User: What surface does this minibinder cover on its target, a polyketide cyclase from Mycobacterium aquaticum?

Target: MAKARRSFEGSTRSSASAPQVWDVWTDPPRWPGGIIESASIDREFGVGARITVKGKGGPATASTVTQVESPRLWTGTSSFPGLSMRFEHQIDSVPDGTILTERVIMAGPLAGLAAMFIGPRLATAFVSSTARIAEIAERH

Starting binder: DEELAELVATNPRARRAARRLMEQLRPILYQYGLKEFDLVISGDYLPVLVPDDDADDGRRRLKLRLRKLTPEEAAEVRR

A model of the two together, with the target as the first chain:
Amino acid sequence: MAKARRSFEGSTRSSASAPQVWDVWTDPPRWPGGIIESASIDREFGVGARITVKGKGGPATASTVTQVESPRLWTGTSSFPGLSMRFEHQIDSVPDGTILTERVIMAGPLAGLAAMFIGPRLATAFVSSTARIAEIAERH
Amino acid sequence: DEELAELVATNPRARRAARRLMEQLRPILYQYGLKEFDLVISGDYLPVLVPDDDADDGRRRLKLRLRKLTPEEAAEVRR
Repeated sequence: MAKARRSFEGSTRSSASAPQVWDVWTDPPRWPGGIIESASIDREFGVGARITVKGKGGPATASTVTQVESPRLWTGTSSFPGLSMRFEHQIDSVPDGTILTERVIMAGPLAGLAAMFIGPRLATAFVSSTARIAEIAERH
Repeated sequence: DEELAELVATNPRARRAARRLMEQLRPILYQYGLKEFDLVISGDYLPVLVPDDDADDGRRRLKLRLRKLTPEEAAEVRR
């Protein structure tokens, strides 16, 4: 049987440097604007820190930072009954800036259903979310 | 998975499970601006896979659409 797709990603190119992007992407209080109403972190950014994000009009969600490889990759993990979602935040340096990639990897008994319904939509949304981070990073 | 999509399309219990999953994921969906799934949460719509007639590789591909439920189907989902 062919494997069901459980990983989805979207990317944006930025003129900002990797350190500039890293400083923004690891600083949740700088994320609000557009779709995001508020974002916070319960301690200094690092493995084990809890990030809470509230989208406009919706309930808040929490994730735990589970991997940090400064300045090129960090992950946040959100868990639900029967489903885990690991969000990777990847920064690649290129000659005139960076490429920001956001990726979700879904696991658990409900991963197939979640991937089918929201995976492709998340891939598209990651283009917008990485563009938002790039925009902030490009402002200084 | 086409088999899973067909089960959700044809089985009221599977439709209810999909609705509940979307309810659980609502915080993530709103973080990324994906508000259309509130239509599924309301019990009025069902996500379905349909052929992507605009696919450019000559193969049949599927895309996600929201289909409005009939009054009977909606009542069964809300049950």

Advisor: It covers a largely hydrophobic surface formed by the target's helical stretch from Leu110 to Ser129, neighbouring strands and a glycine-rich loop. The binder lays its second helix across it, flanked by two other helices and two strands. All structures and outcomes here come from computation, not experiment. Each step is compared with the template, the best design so far.

User: True or false: with L64H, the binder no longer binds as well as the template.

Advisor: False; it is predicted to bind just as well. Leu64, in the binder's second strand, packs against target Phe117 and makes a backbone hydrogen bond to Arg121. Histidine only rests against Arg121, so those contacts look dispensable. The template stays.

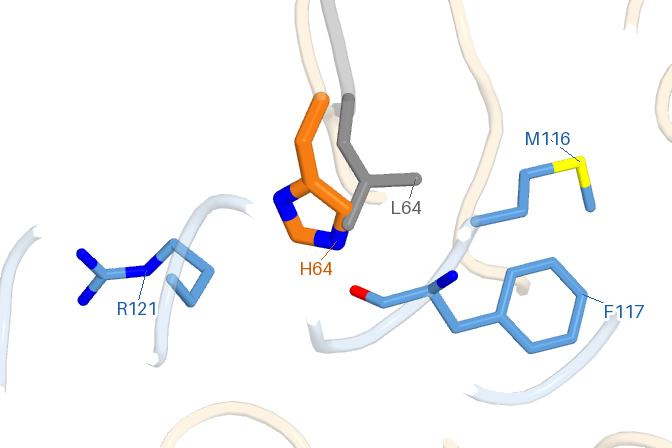
L64H near target Met116, Phe117 and Arg121, with the old side chain gray, the new one orange and target residues blue. Each close-up shows one of several predicted models, with close polar atoms joined by dashes; some don't hold up in repeat predictions, and the text doesn't count them.

User: So if I introduce D1V, does binding go down?

Advisor: No, predicted binding holds steady. Asp1, at the binder's N-terminus, grazes target Met116. Valine packs against it, but a contact at a chain end probably adds little, and it isn't kept.

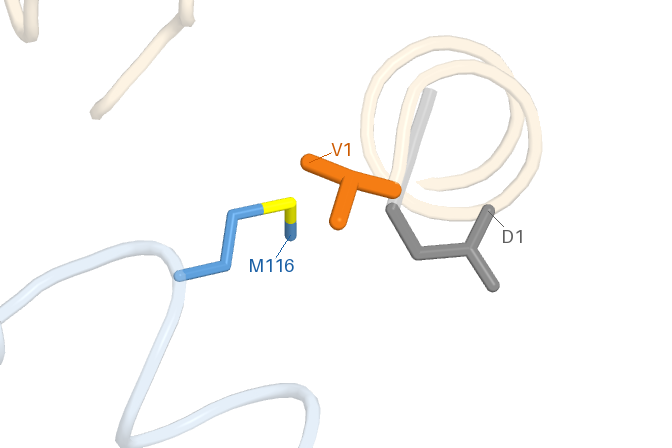
D1V beside target Met116.

User: Should M22N+I28L+Y32L go into the affinity-maturation round?

Advisor: No; it is predicted to undermine binding severely. All three sit in the binder's second helix. Met22 contacts target Phe117 and Ile118, and Ile28 contacts Thr61, Phe80 and Phe87. Tyr32 nestles among Phe87, Leu122, Ala125, Phe126 and Ser129 while hydrogen-bonding to Glu102. The variant has no reliable placement, so its contacts are unknown. Losing the ring and hydroxyl is a plausible cause, but no edit is isolated.

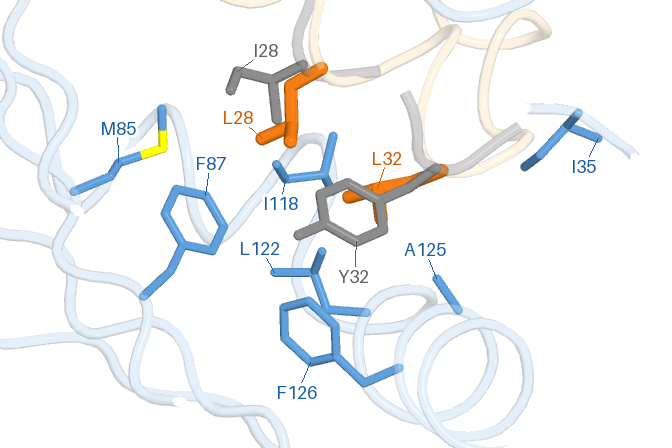
Y32L and I28L among target Phe87, Ile118, Leu122 and Phe126.

User: Does G33S cost us anything in binding?

Advisor: No cost; modelled binding holds. Gly33, in the loop after the binder's second helix, brushes target Ile35. Serine packs there and adds a backbone hydrogen bond to Arg121. Elsewhere, hydrogen bonds form to target Thr61 while some packing is lost, perhaps an even trade. The template keeps glycine.

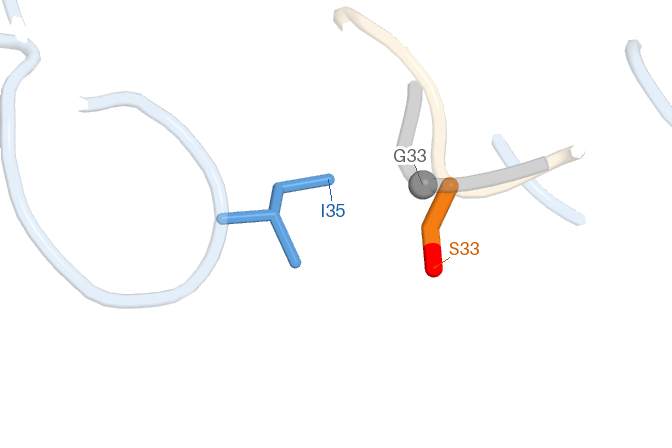
G33S next to target Ile35.

User: True or false: with L25R+F37A+L64I, the binder no longer binds as well as the template.

Advisor: True, it is predicted to bind far less well. Binder Leu25, in the second helix, lies against target Phe80 and Leu83. Phe37, in the third, covers Phe117, Ile118 and Arg121, and Leu64 also meets Phe117. No trustworthy pose emerges. Putting a charge into an oily patch and removing an aromatic ring could each hurt, but their effects can't be separated.

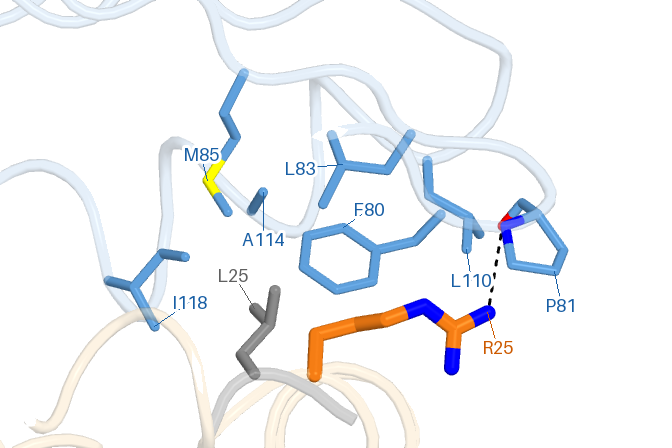
L25R facing target Phe80, Leu83, Met85 and Ile118.

User: So if I introduce A18L, does binding go down?

Advisor: No, predicted binding goes up. Ala18, in the binder's second helix, touches only target Phe117, whereas leucine also reaches Leu113. The longer side chain presumably fills spare room, although binder Met22 and Phe37 give up some packing. This becomes the template.

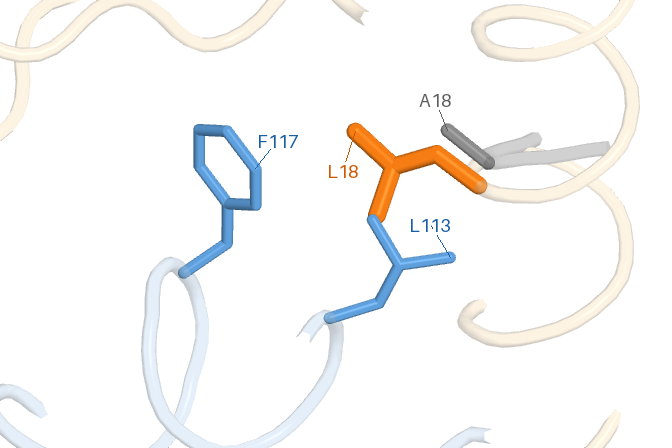
A18L against target Leu113 and Phe117.

User: Should L18W+Y32F+E36D go into the affinity-maturation round?

Advisor: No; it seems to weaken modelled binding greatly. In the binder, Trp18 keeps leucine's contacts and adds target Ala114, but nearby Leu4, Val8 and Leu21 lose packing. Phe32 occupies tyrosine's pocket without the hydroxyl that bonds to target Glu102. In the third helix, shortening Glu36 to aspartate breaks its salt bridge with target Arg121. Crowding or either lost polar link could be responsible.

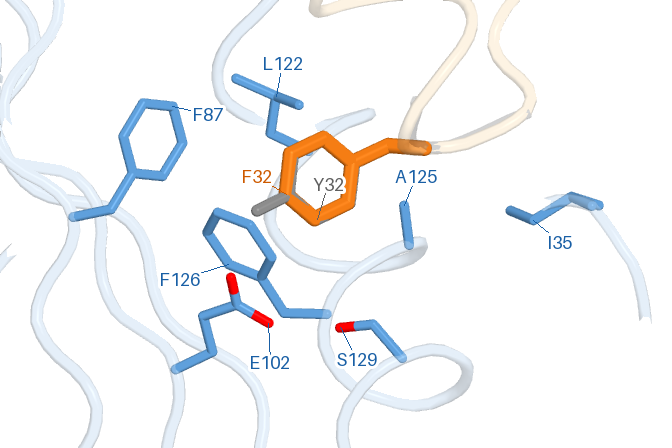
Y32F among target Phe87, Glu102, Leu122 and Phe126.

User: Does P47A cost us anything in binding?

Advisor: Yes, much of the predicted binding is lost. Pro47, in the binder's first strand, packs against target Phe117, while alanine makes no lasting contact. Binder Leu4, Ala5 and Leu21 lose contacts too. Proline may both supply a nonpolar surface and hold the backbone in shape, so it stays.

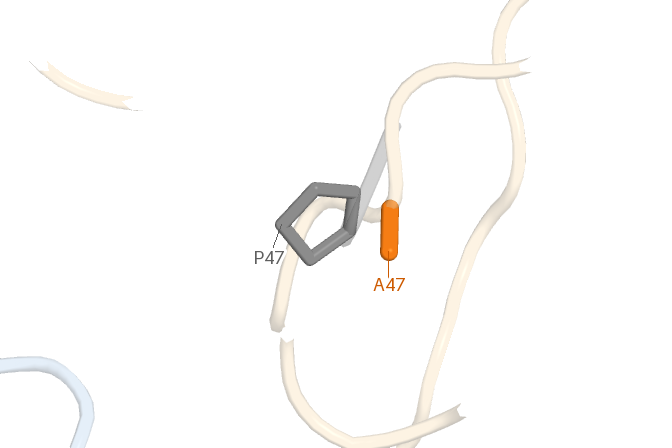
P47A, with the old binder laid onto the new pose and no target residue near enough to draw.

User: True or false: with A17I+E23K+L66F, the binder no longer binds as well as the template.

Advisor: False; it is predicted to bind better now. Binder Ala17 and Glu23, in the second helix, and Leu66, in the second strand, have no stable target contact. Afterwards, only Ile17 skims the target, at Leu110 and Leu113. Binder Phe37 regains Phe117 and Ile118, while Leu64 leaves Phe117. The benefit may be indirect, and no single edit can take the credit. All three join the template.

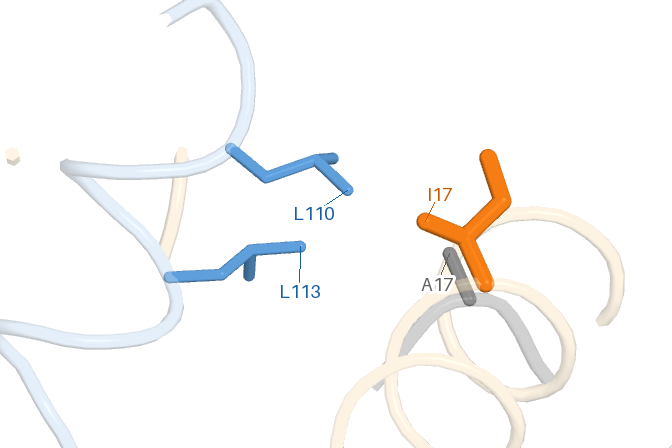
A17I near target Leu110 and Leu113.

User: So if I introduce A5L, does binding go down?

Advisor: No, it holds steady in the predictions. Ala5, in the binder's first helix, meets target Met116, and leucine extends to Phe117 as well. Other binder residues already surround that ring, perhaps leaving little to gain. Alanine stays.

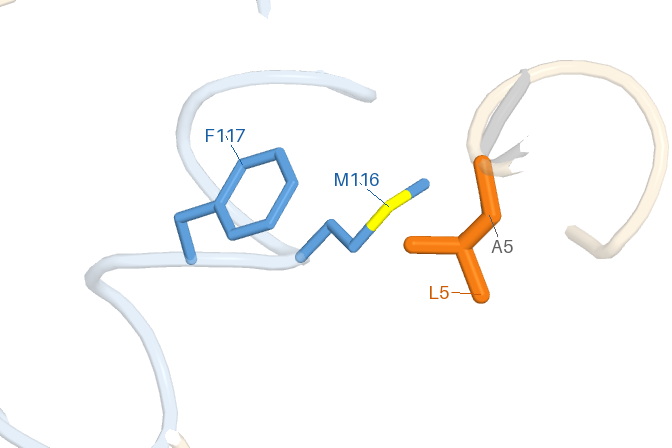
A5L beside target Met116 and Phe117.

User: Should L64V go into the affinity-maturation round?

Advisor: Optional; computed binding seems unaffected. Binder Leu64 now rests on target Arg121, and the shorter valine touches Phe117 instead. As with histidine, this strand position seems to tolerate a change of contacts. The template keeps leucine.

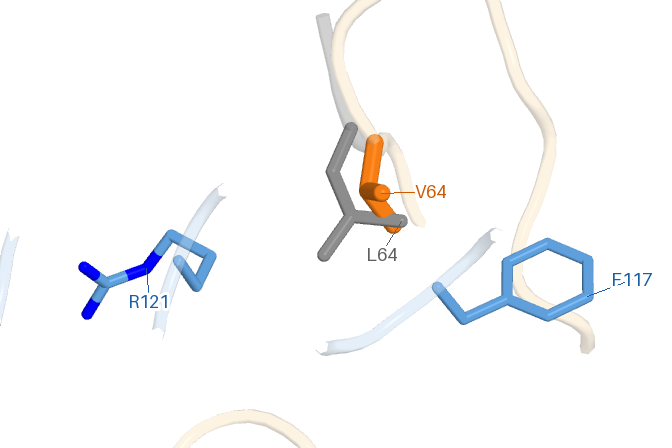
L64V near target Phe117 and Arg121.

User: Does P27Q cost us anything in binding?

Advisor: No cost is predicted. Pro27, in the binder's second helix, lies against target Pro59 and Thr61, and glutamine does the same. Unlike at binder position 47, the proline ring seems unnecessary here. The template is unchanged.

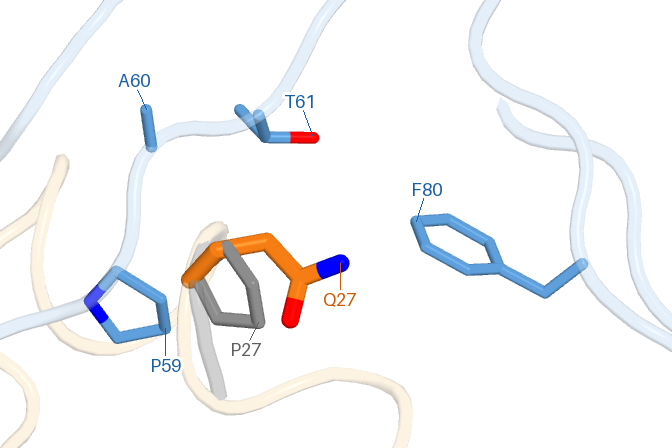
P27Q with target Pro59, Ala60, Thr61 and Phe80.

User: True or false: with Y30R, the binder no longer binds as well as the template.

Advisor: False; it is expected to bind just as well. Tyr30, late in the binder's second helix, rests on target Gly57 and Gly58. Arginine still touches Gly58 and hydrogen-bonds to the backbone of Lys56 and Gly57. The exposed backbone of this loop apparently accepts either a flat ring or a hydrogen-bond donor. Tyrosine stays.

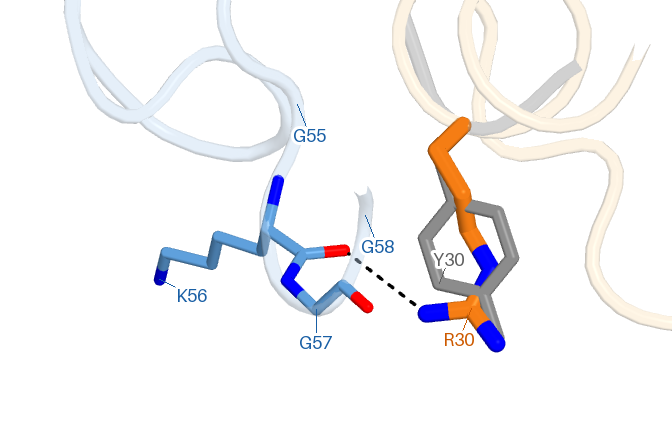
Y30R along target Gly55, Lys56, Gly57 and Gly58.

User: So if I introduce V48W, does binding go down?

Advisor: Yes, predicted binding drops. Val48, in the binder's first strand, only grazes target Phe117, as does tryptophan, so the contacts don't explain it. The bulky ring might disturb the strand that carries binder Pro47 and Leu49. The edit is left out.

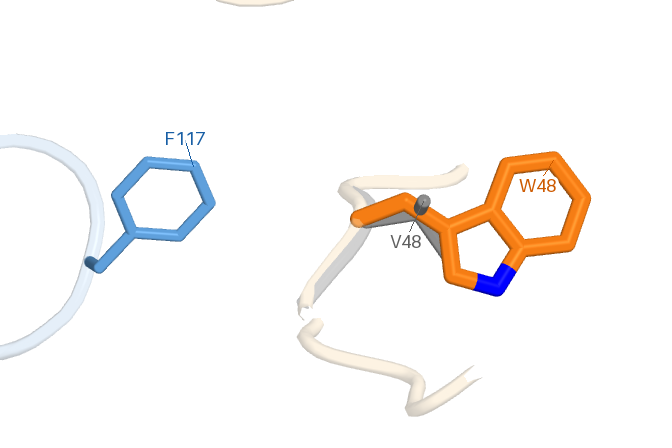
V48W near target Phe117.

User: Should I28V go into the affinity-maturation round?

Advisor: Optional; predicted binding is about the same. Binder Ile28, in the second helix, contacts target Phe80 and Phe87, while the smaller valine reaches only Phe80. Nearby, binder Gln24 trades packing on target Pro81 for a hydrogen bond to its backbone, which may compensate. Isoleucine stays.

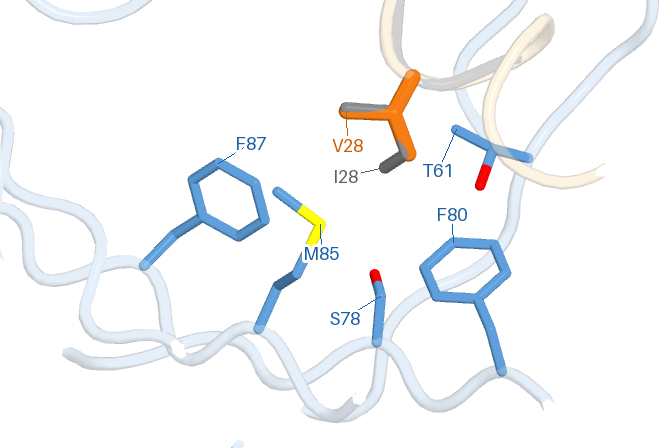
I28V facing target Thr61, Phe80, Met85 and Phe87.

User: Does D1K+M22I+L49H cost us anything in binding?

Advisor: No cost; computed binding holds. At the binder's N-terminus, lysine brushes target Met116 as aspartate does, but no longer Ala4 or Arg6. Binder Ile22 keeps methionine's contact with Ile118. In the first strand, His49 keeps leucine's packing on target Met116 and Phe117 and adds a hydrogen bond to the Met116 backbone. Preserved packing may explain the tie, and none is carried forward.

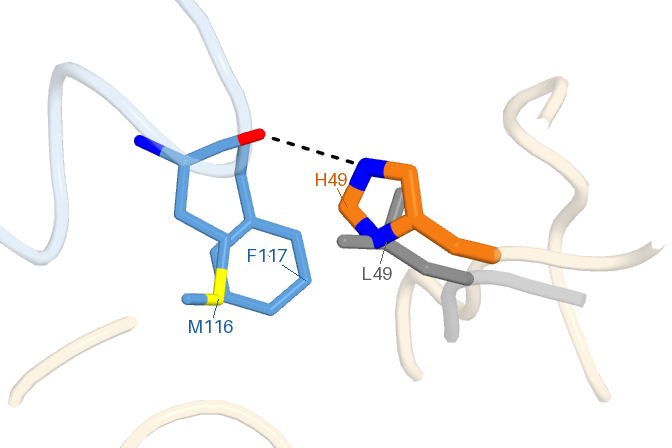
L49H against target Met116 and Phe117.

User: True or false: with L18N, the binder no longer binds as well as the template.

Advisor: False; it is predicted to bind about as well. In this template, binder Leu18 packs only on target Phe117. Asparagine keeps that contact, and binder Met22 regains it. Since the two side chains are similar in size, the earlier gain over alanine may owe more to filling space than to hydrophobicity. Leucine stays.

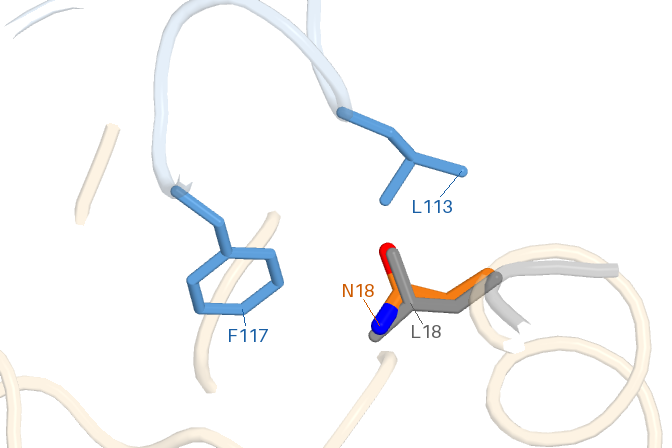
L18N beside target Leu113 and Phe117.

User: So if I introduce I17V+Y30F+L64R, does binding go down?

Advisor: No, modelled binding holds steady. Binder Val17 skims target Leu110 and Leu113 just as isoleucine does. Phe30 lies on target Gly57 and Gly58 like tyrosine, suggesting the hydroxyl matters little there. Binder Arg64 gives up leucine's contact with target Arg121 and only brushes Phe117. These look like forgiving edge positions, and the template stands.

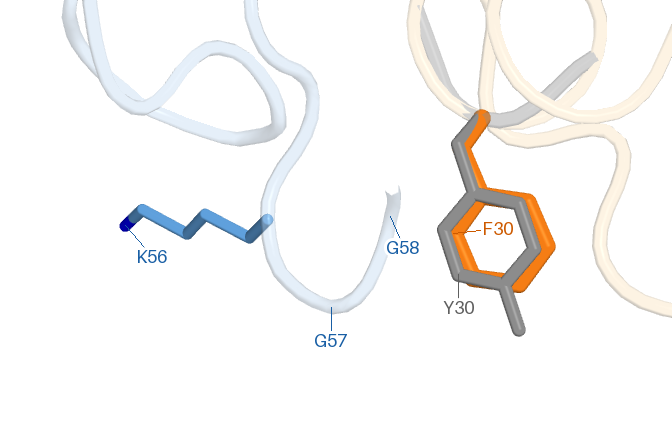
Y30F by target Lys56, Gly57 and Gly58.

User: Which design comes out best overall?

Advisor: The one carrying A17I+A18L+E23K+L66F. It is predicted to bind far better than the start, and its interface is modelled with confidence.

Final binder: DEELAELVATNPRARRILRRLMKQLRPILYQYGLKEFDLVISGDYLPVLVPDDDADDGRRRLKLRFRKLTPEEAAEVRR

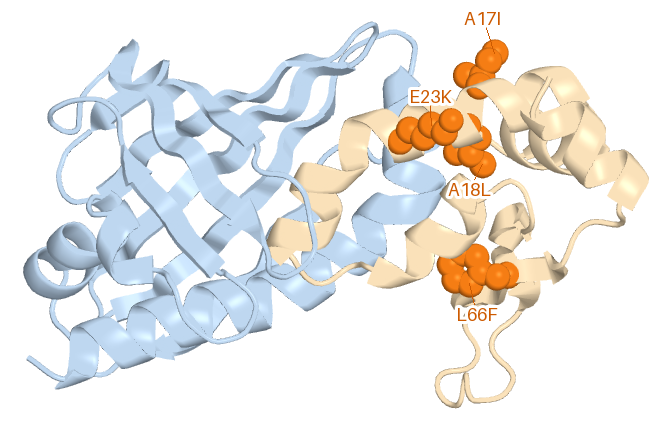
The whole final complex, target pale blue and binder pale orange, with side chains that differ from the start as orange spheres.

User: What does this target want from a binder?

Advisor: The predictions favor nonpolar cover over target Leu113, Met116, Phe117 and Ile118, supplied by binder Leu4, Leu21, Met22, Leu29, Phe37 and Pro47. The clearest single-edit evidence supports proline at binder position 47 and a medium-sized side chain at 18. Ile17, Lys23 and Phe66 are favored as a group.

They also favor keeping binder Leu25 against target Phe80 and Leu83, Tyr32 in its pocket with a hydroxyl for Glu102, and Glu36 long enough to pair with Arg121. These three, like Phe37, change only in combined edits, so their individual importance is inferred.

Binder positions 1, 5, 27, 30, 33 and 64 tolerate changes without predicted gain, and 28 accepts valine. The predictions argue against alanine at 47, tryptophan at 48, and combinations that put charge into the hydrophobic patch, strip out its aromatic partners or break the links to target Glu102 and Arg121.